Biochemist: The target is a DUF1508 domain-containing protein from Galbibacter orientalis, and the starting design is a 69-residue minibinder.

Target: MPIFLSYLKLTIKFRTQKLTIYYMFKILLIKNKALVAFEFKTPNNQLLFTSNYYASKEQALAVIEAIKDNTHYKYERKTNVDGKFYFVINTNNGEIIGKSQVYSSEAGMENGINTMKKNIPSAAIKSIN

Starting design: SEFERSFDTSGYSPEERRDFRRVMRAYRRFMRAVNRLYRNGDATDASLDRAFERFMRRVDRMAAEAMQQ

Structure prediction before any mutation:
Amino acid sequence: MPIFLSYLKLTIKFRTQKLTIYYMFKILLIKNKALVAFEFKTPNNQLLFTSNYYASKEQALAVIEAIKDNTHYKYERKTNVDGKFYFVINTNNGEIIGKSQVYSSEAGMENGINTMKKNIPSAAIKSIN
Amino acid sequence: SEFERSFDTSGYSPEERRDFRRVMRAYRRFMRAVNRLYRNGDATDASLDRAFERFMRRVDRMAAEAMQQ
Repeated sequence: MPIFLSYLKLTIKFRTQKLTIYYMFKILLIKNKALVAFEFKTPNNQLLFTSNYYASKEQALAVIEAIKDNTHYKYERKTNVDGKFYFVINTNNGEIIGKSQVYSSEAGMENGINTMKKNIPSAAIKSIN
Repeated sequence: SEFERSFDTSGYSPEERRDFRRVMRAYRRFMRAVNRLYRNGDATDASLDRAFERFMRRVDRMAAEAMQQ
């Protein structure tokens, strides 16, 4: 195959796959004995948010669906003892769902909130075996 | 990666295989840059697009260099 046609096919594939390369986020169910939590991750496995543990897979899935609905929870901005930034997600009743990774700046945390809000509705749910 | 394995390279000449490996190294560099943007909270539509276009410009330069050989 001519070298030019090889590179052309590669560039076409990269441009057509752009959305799947860095926008397909995932939610991983994590078990610790009988307890279940979930993690929200980028396509490249960067951990963005970790939930609390729930008594069952069914409870964890219900929480995930509530977050995806984007109507019954709120993001609260926090600062830890080192002056770093993170957010938590609470239900409207004040129940803490989980917390984000730590960011070195307020702007970084705000970008993290926007990333999660934008991408969690379409994130694929996966189990770790 | 699963994306890298999605390419059918079975019919590649030695030259095509060398070029493919060179492009794949650039792709992995791009993916590491994207991961850093998310980890640091620097990922926005603009910064992700800049990282992607930088990668594509690198591939375009490789193609131009190969055609001069």

How does the binder sit?

Structural biologist: Its three helices gather around a helical stretch of the target that displays Y7, L10, F14, I21 and Y22. Target F14 is the hub, touched by several hydrophobic binder side chains. Binder D49 and E53 form salt bridges with target K18 and R15, while the end of helix 2 and the following loop reach a second patch around target T42, Q101 and N111. All structures and outcomes here are computed, with binding judged from predicted interfaces rather than measured.

Biochemist: The starting design is the current lead, then. The first mutant has F to Y at position 52, in helix 3, where the ring lies against target F14, R15, K18 and Y22. Does that give the target a stronger partner?

Structural biologist: No, a far weaker one is predicted. The mutant has no reliable pose, so I can only infer that this enclosed site lacks room or a hydrogen-bonding partner for the added hydroxyl.

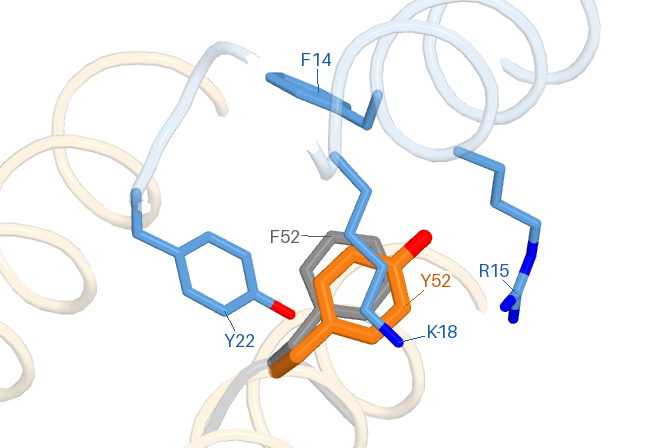
F to Y at position 52, overlaid on the earlier pose near target F14, R15, K18 and Y22, with the old side chain gray, the new one orange and target residues blue. Each close-up shows one of several predicted models, with close polar atoms joined by dashes; the discussion ignores those that don't recur across predictions.

Biochemist: Binder Y38, in helix 2, contacts target F25, T42 and T115. It also hydrogen-bonds to the backbone of target Y22 and, through its own backbone, to Q101. Up, down or flat after Y to M at position 38?

Structural biologist: Sharply down in the prediction, and the binder cannot be placed with confidence. Methionine has neither the broad ring nor the hydroxyl, and either loss could matter.

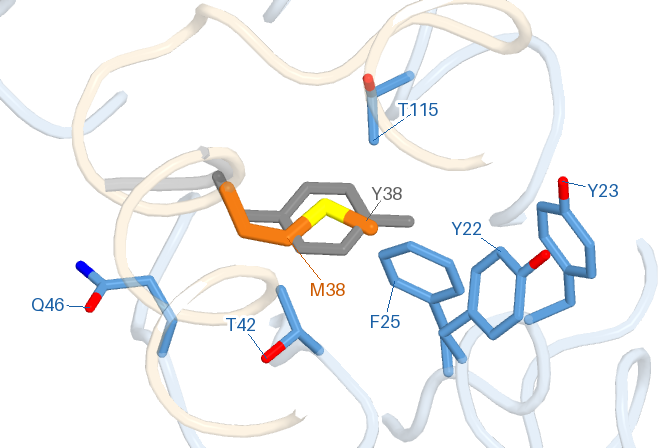
Y to M at position 38, overlaid on the earlier pose near target Y22, F25, T42 and T115.

Biochemist: Binder V23, in helix 2, nestles against target Y7, L10 and F14. Is V to I at position 23 favourable or unfavourable?

Structural biologist: Unfavourable, as modelled. Isoleucine keeps target L10 and F14 but loses Y7. The extra carbon may disturb a fit that is already snug.

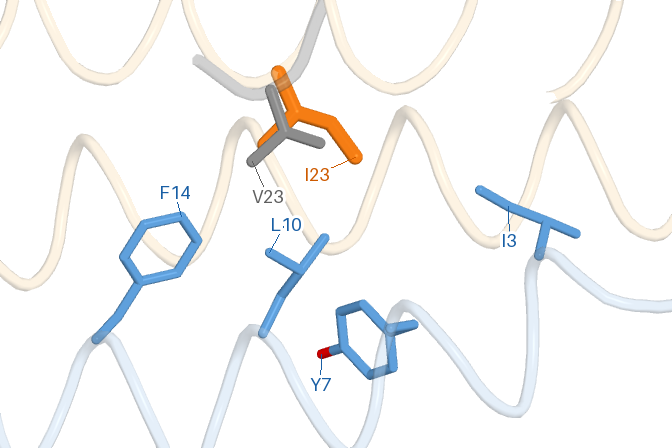
V to I at position 23, with target I3, Y7, L10 and F14.

Biochemist: Binder R39, near the end of helix 2, rests on target Q46. Any binding penalty from R to D at position 39?

Structural biologist: Yes, a predicted penalty, with no dependable pose to inspect. Aspartate shortens the side chain and reverses its charge, and this mutant cannot separate those effects.

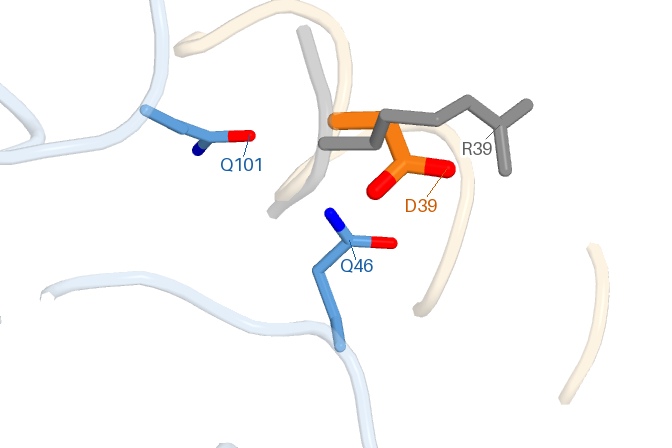
R to D at position 39, overlaid on the earlier pose near target Q46 and Q101.

Biochemist: Binder E16, early in helix 2, only grazes target M1 and S6. Should I prioritize E to V at position 16?

Structural biologist: No, predicted binding falls, and the placement becomes uncertain. Such faint contacts hardly explain that. Valine is a poorer helix former than glutamate, which might contribute.

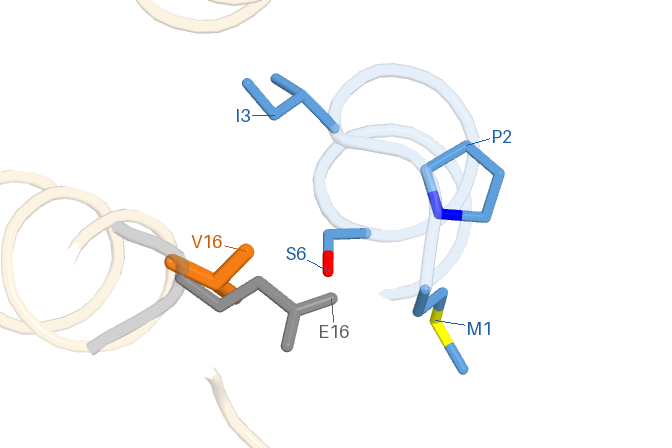
E to V at position 16, overlaid on the earlier pose near target M1, P2, I3 and S6.

Biochemist: Binder F30, midway along helix 2, leans on target I21 and Y22. How does F to N at position 30 look?

Structural biologist: Promising: predicted binding improves, and this becomes the current lead. Asparagine hydrogen-bonds to target Y22. Binder M31 and V34 now also reach that tyrosine, and binder D45 hydrogen-bonds to target Y23. Removing the bulky ring probably lets the neighbours settle closer, while the amide supplies a polar partner.

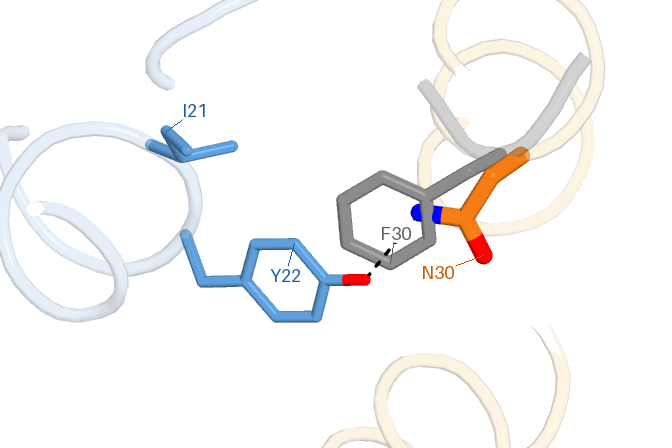
F to N at position 30, with target I21 and Y22.

Biochemist: Binder F55, in helix 3, sits against target F14. Does F to M at position 55 make a stronger partner than the current lead?

Structural biologist: No, the model gives a much weaker one. Methionine still touches target F14, but binder F3 and Y27 lose target I21, and binder N30 loses its hydrogen bond. New contacts from binder Y38 to target Y23 and Q46 don't compensate. The rigid ring seems to support the packing around it.

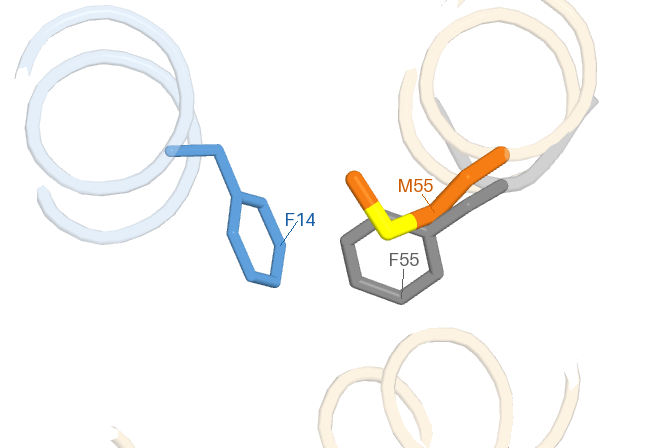
F to M at position 55, with target F14.

Biochemist: Binder G41, in the loop after helix 2, makes a backbone hydrogen bond to target N111. Up, down or flat for G to N at position 41?

Structural biologist: Far down, by prediction, with no trustworthy pose. The turn may need glycine's backbone freedom, or there may be no space for a side chain.

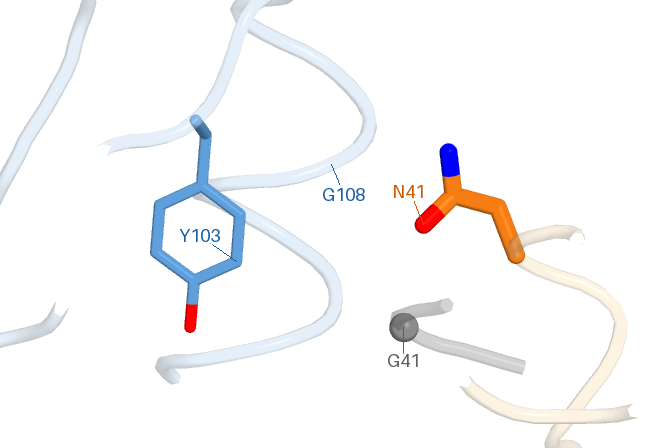
G to N at position 41, with target Y103 and G108.

Biochemist: Binder Y27, in helix 2, lies against target F14 and I21. Is Y to F at position 27 favourable or unfavourable?

Structural biologist: Favourable in the prediction, so it joins N30 in the current lead. The ring keeps the same two partners, so the contacts alone don't explain the gain. Plausibly, a hydroxyl is costly beside these nonpolar side chains.

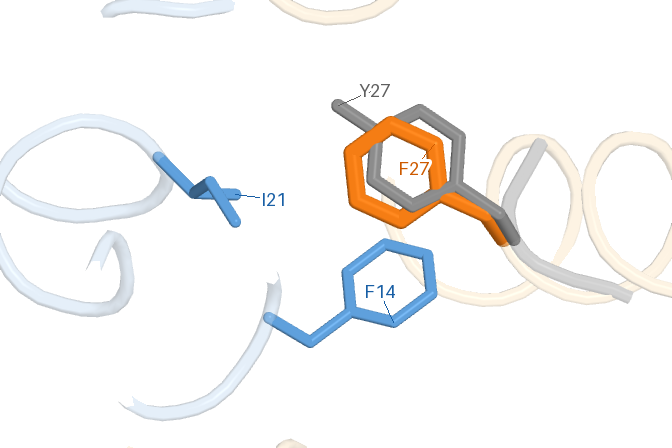
Y to F at position 27, with target F14 and I21.

Biochemist: Binder A63, late in helix 3, touches target Y7. Any penalty from A to M at position 63?

Structural biologist: None predicted, and no bonus either, so alanine stays. Methionine keeps target Y7 and reaches F4, but extra contact at this edge apparently adds little.

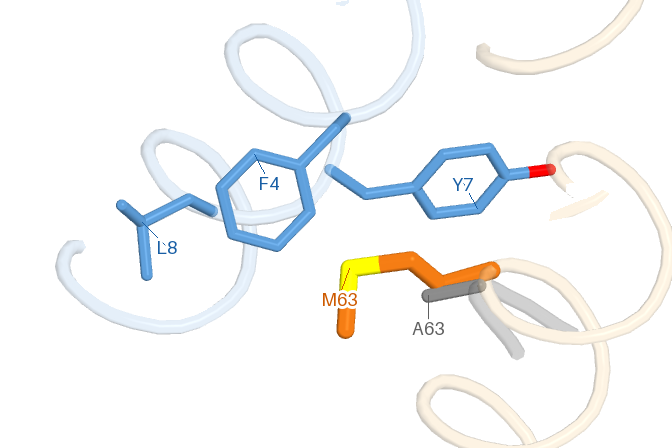
A to M at position 63, with target F4, Y7 and L8.

Biochemist: Binder A43, in the loop before helix 3, just brushes target N111 and T115. Should I prioritize A to T at position 43?

Structural biologist: No, modelled binding drops. Threonine makes equally little contact, but binder R39 loses a backbone hydrogen bond to target Q101, and binder L48 leaves target Y22. Binder D49 replaces D45 on target Y23, and binder F7 gains target F14. The branched side chain may shift the loop and its neighbours.

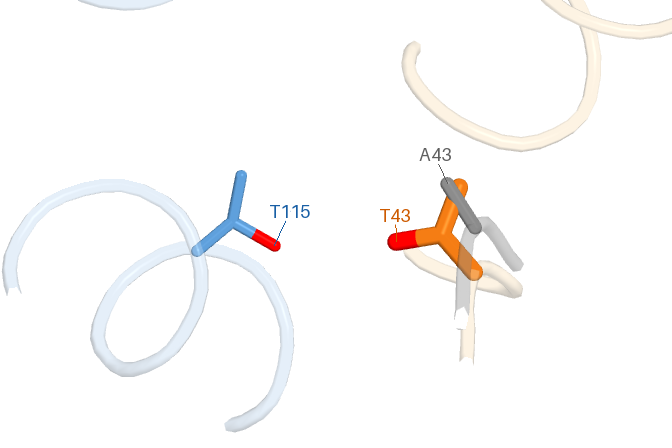
A to T at position 43, with target T115.

Biochemist: Binder D19, in helix 2, meets target Y7. How does D to E at position 19 look?

Structural biologist: Promising, with better predicted binding, and the current lead takes it on. Glutamate hydrogen-bonds to target Y7 and lies against both Y7 and I3. Binder E16 gains target I3 and a hydrogen bond to S6, while binder F7 reaches target F14. The charge is unchanged, so the extra reach probably matters, perhaps helped by glutamate's preference for helices.

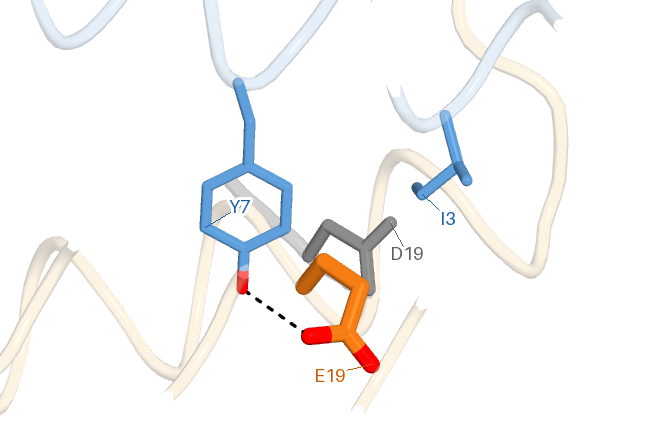
D to E at position 19, with target I3 and Y7.

Biochemist: In the current lead, binder R39 rests on target Q46 and makes a backbone hydrogen bond to Q101. Does R to M at position 39 give a stronger partner?

Structural biologist: No, a weaker one is expected. Methionine touches both glutamines, but the backbone hydrogen bonds from binder positions 38 and 39 to target Q101 disappear. Binder E16 gains target M1, which doesn't make up for it. Length alone seems insufficient without arginine's charged, polar tip.

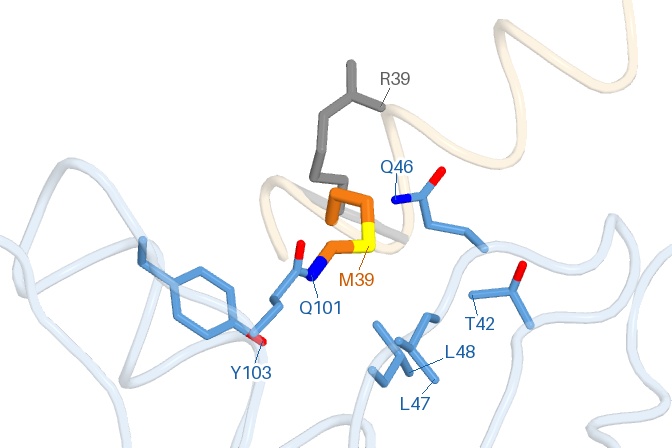
R to M at position 39, with the old binder overlaid on the new pose, near target T42, Q46 and Q101.

Biochemist: Binder F3, in helix 1, covers target K13, F14, Q17 and I21. Up, down or flat with F to Q at position 3?

Structural biologist: Down, as computed. Glutamine keeps only target I21. Binder S6 also loses a hydrogen bond to target K13, and binder M24 loses target F14. The broad hydrophobic ring likely holds helix 1 against the target.

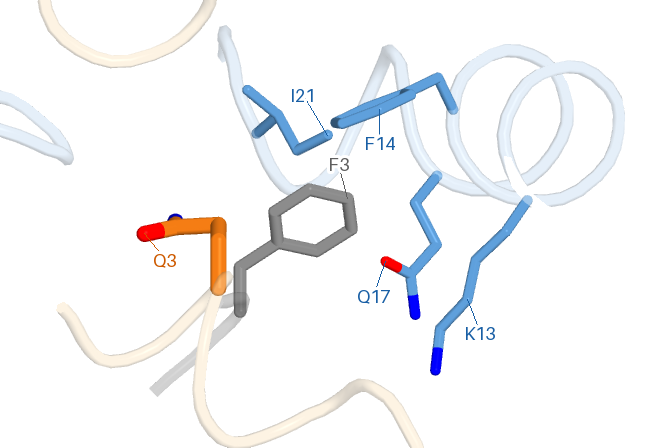
F to Q at position 3, with target K13, F14, Q17 and I21.

Biochemist: Binder M31, in helix 2, spans target I21, Y22 and N44. Is M to L at position 31 favourable or unfavourable?

Structural biologist: Neither; it looks neutral in the prediction, and methionine stays. Leucine retains only target N44, which suggests the other two contacts are dispensable at this position.

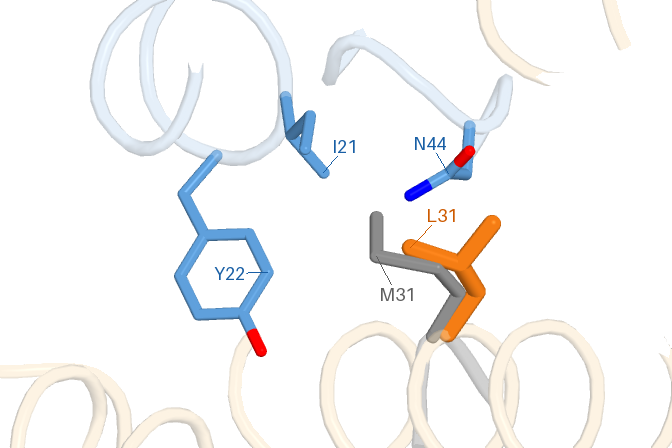
M to L at position 31, with target I21, Y22 and N44.

Biochemist: Binder D45, at the start of helix 3, hydrogen-bonds to target Y23. Any penalty from D to E at position 45?

Structural biologist: Yes, the model shows a penalty. Glutamate instead forms a salt bridge with target K126 and a hydrogen bond to the S127 backbone. Binder D49 takes over target Y23, and binder Y38 gains target M24. However, binder N35 loses target T42 and Q46, and binder M31 loses target N44. The new salt bridge may come at the price of pulling helix 2 away.

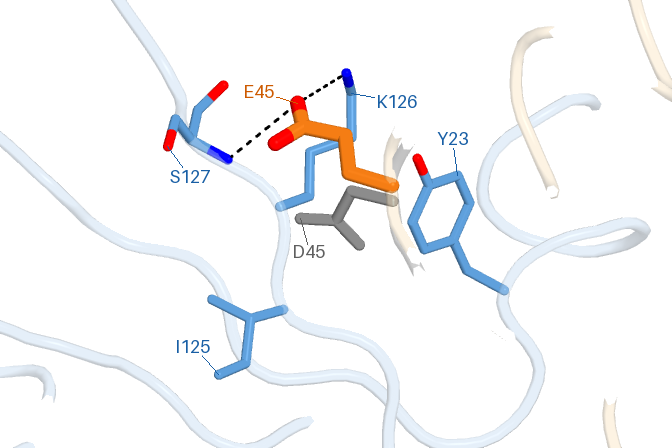
D to E at position 45, with the old binder overlaid on the new pose, near target Y23, K126 and S127.

Biochemist: The next mutant repeats A to M at position 63, now with E19 present. The alanine still touches target Y7. Should I prioritize it?

Structural biologist: No particular reason; predicted binding is about the same. Methionine again adds target F4 without evident benefit, so the current lead stands.

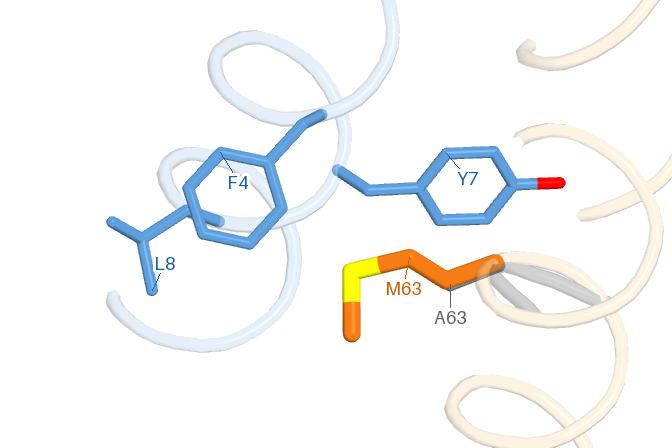
A to M at position 63, with target F4, Y7 and L8.

Biochemist: Binder N40, closing helix 2, has only glancing contact with target Y103 and G108. How does N to D at position 40 look?

Structural biologist: Unremarkable, with modelled binding essentially unchanged, so asparagine stays. Aspartate is just as peripheral, which may be why its charge is tolerated. Binder A43 gains a backbone hydrogen bond to target N111, to no clear effect.

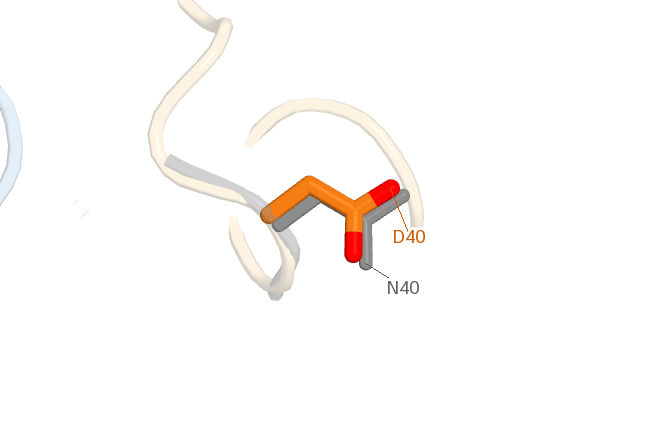
N to D at position 40, with no target residue near enough to draw.

Biochemist: Back to binder R39, with its contact to target Q46 and backbone bond to Q101. Does R to N at position 39 give a stronger partner?

Structural biologist: No, a far weaker one is predicted. Asparagine hydrogen-bonds to target Q46, but the bond to Q101 goes. Binder Y38 loses target Q101 and T115 while gaining P43, and binder D45 loses target Y23. Since aspartate and methionine also fall short, the site probably prefers length and positive charge together, although no salt bridge from the arginine is seen.

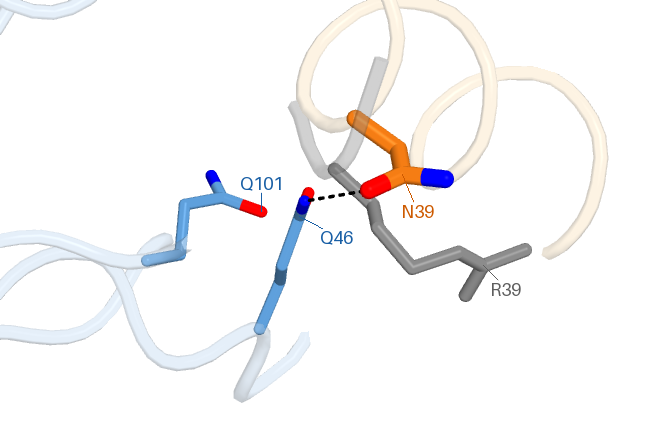
R to N at position 39, with target Q46 and Q101.

Biochemist: Which design comes out best overall?

Structural biologist: The one with three substitutions: F to N at position 30, Y to F at position 27 and D to E at position 19. Its predicted binding is far better than the starting design's, and its interface is modelled with confidence.

Final design: SEFERSFDTSGYSPEERREFRRVMRAFRRNMRAVNRLYRNGDATDASLDRAFERFMRRVDRMAAEAMQQ

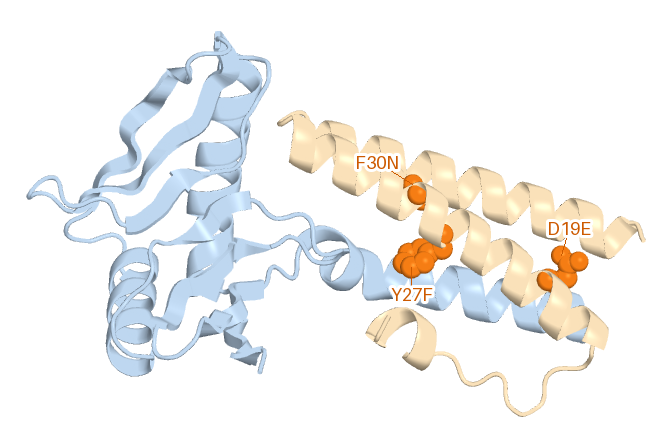
The whole final complex, with the target pale blue, the binder pale orange and the side chains that differ from the start as orange spheres.

Biochemist: So what does this target want from a binder?

Structural biologist: The predictions favour a closely fitted hydrophobic surface around target F14, with phenylalanine at binder positions 3, 27, 52 and 55 and a compact valine at 23. Around that core they favour polar side chains of the right length: glutamate at 19 for target Y7, asparagine at 30 for target Y22 and aspartate at 45 for target Y23. Binder D49 and E53 retain their salt bridges, though neither is tested by substitution.

At the second patch, the predictions favour binder Y38 and R39, with glycine at 41 and alanine at 43 in the loop. Positions 31, 40 and 63 tolerate the one alternative tried at each. The things to avoid are hydroxyls on the rings at 27 and 52, giving up the rings at 3, 38 or 55, valine at 16, extra bulk at 23 or in the loop, and new contacts that displace the hydrogen bonds at the end of helix 2.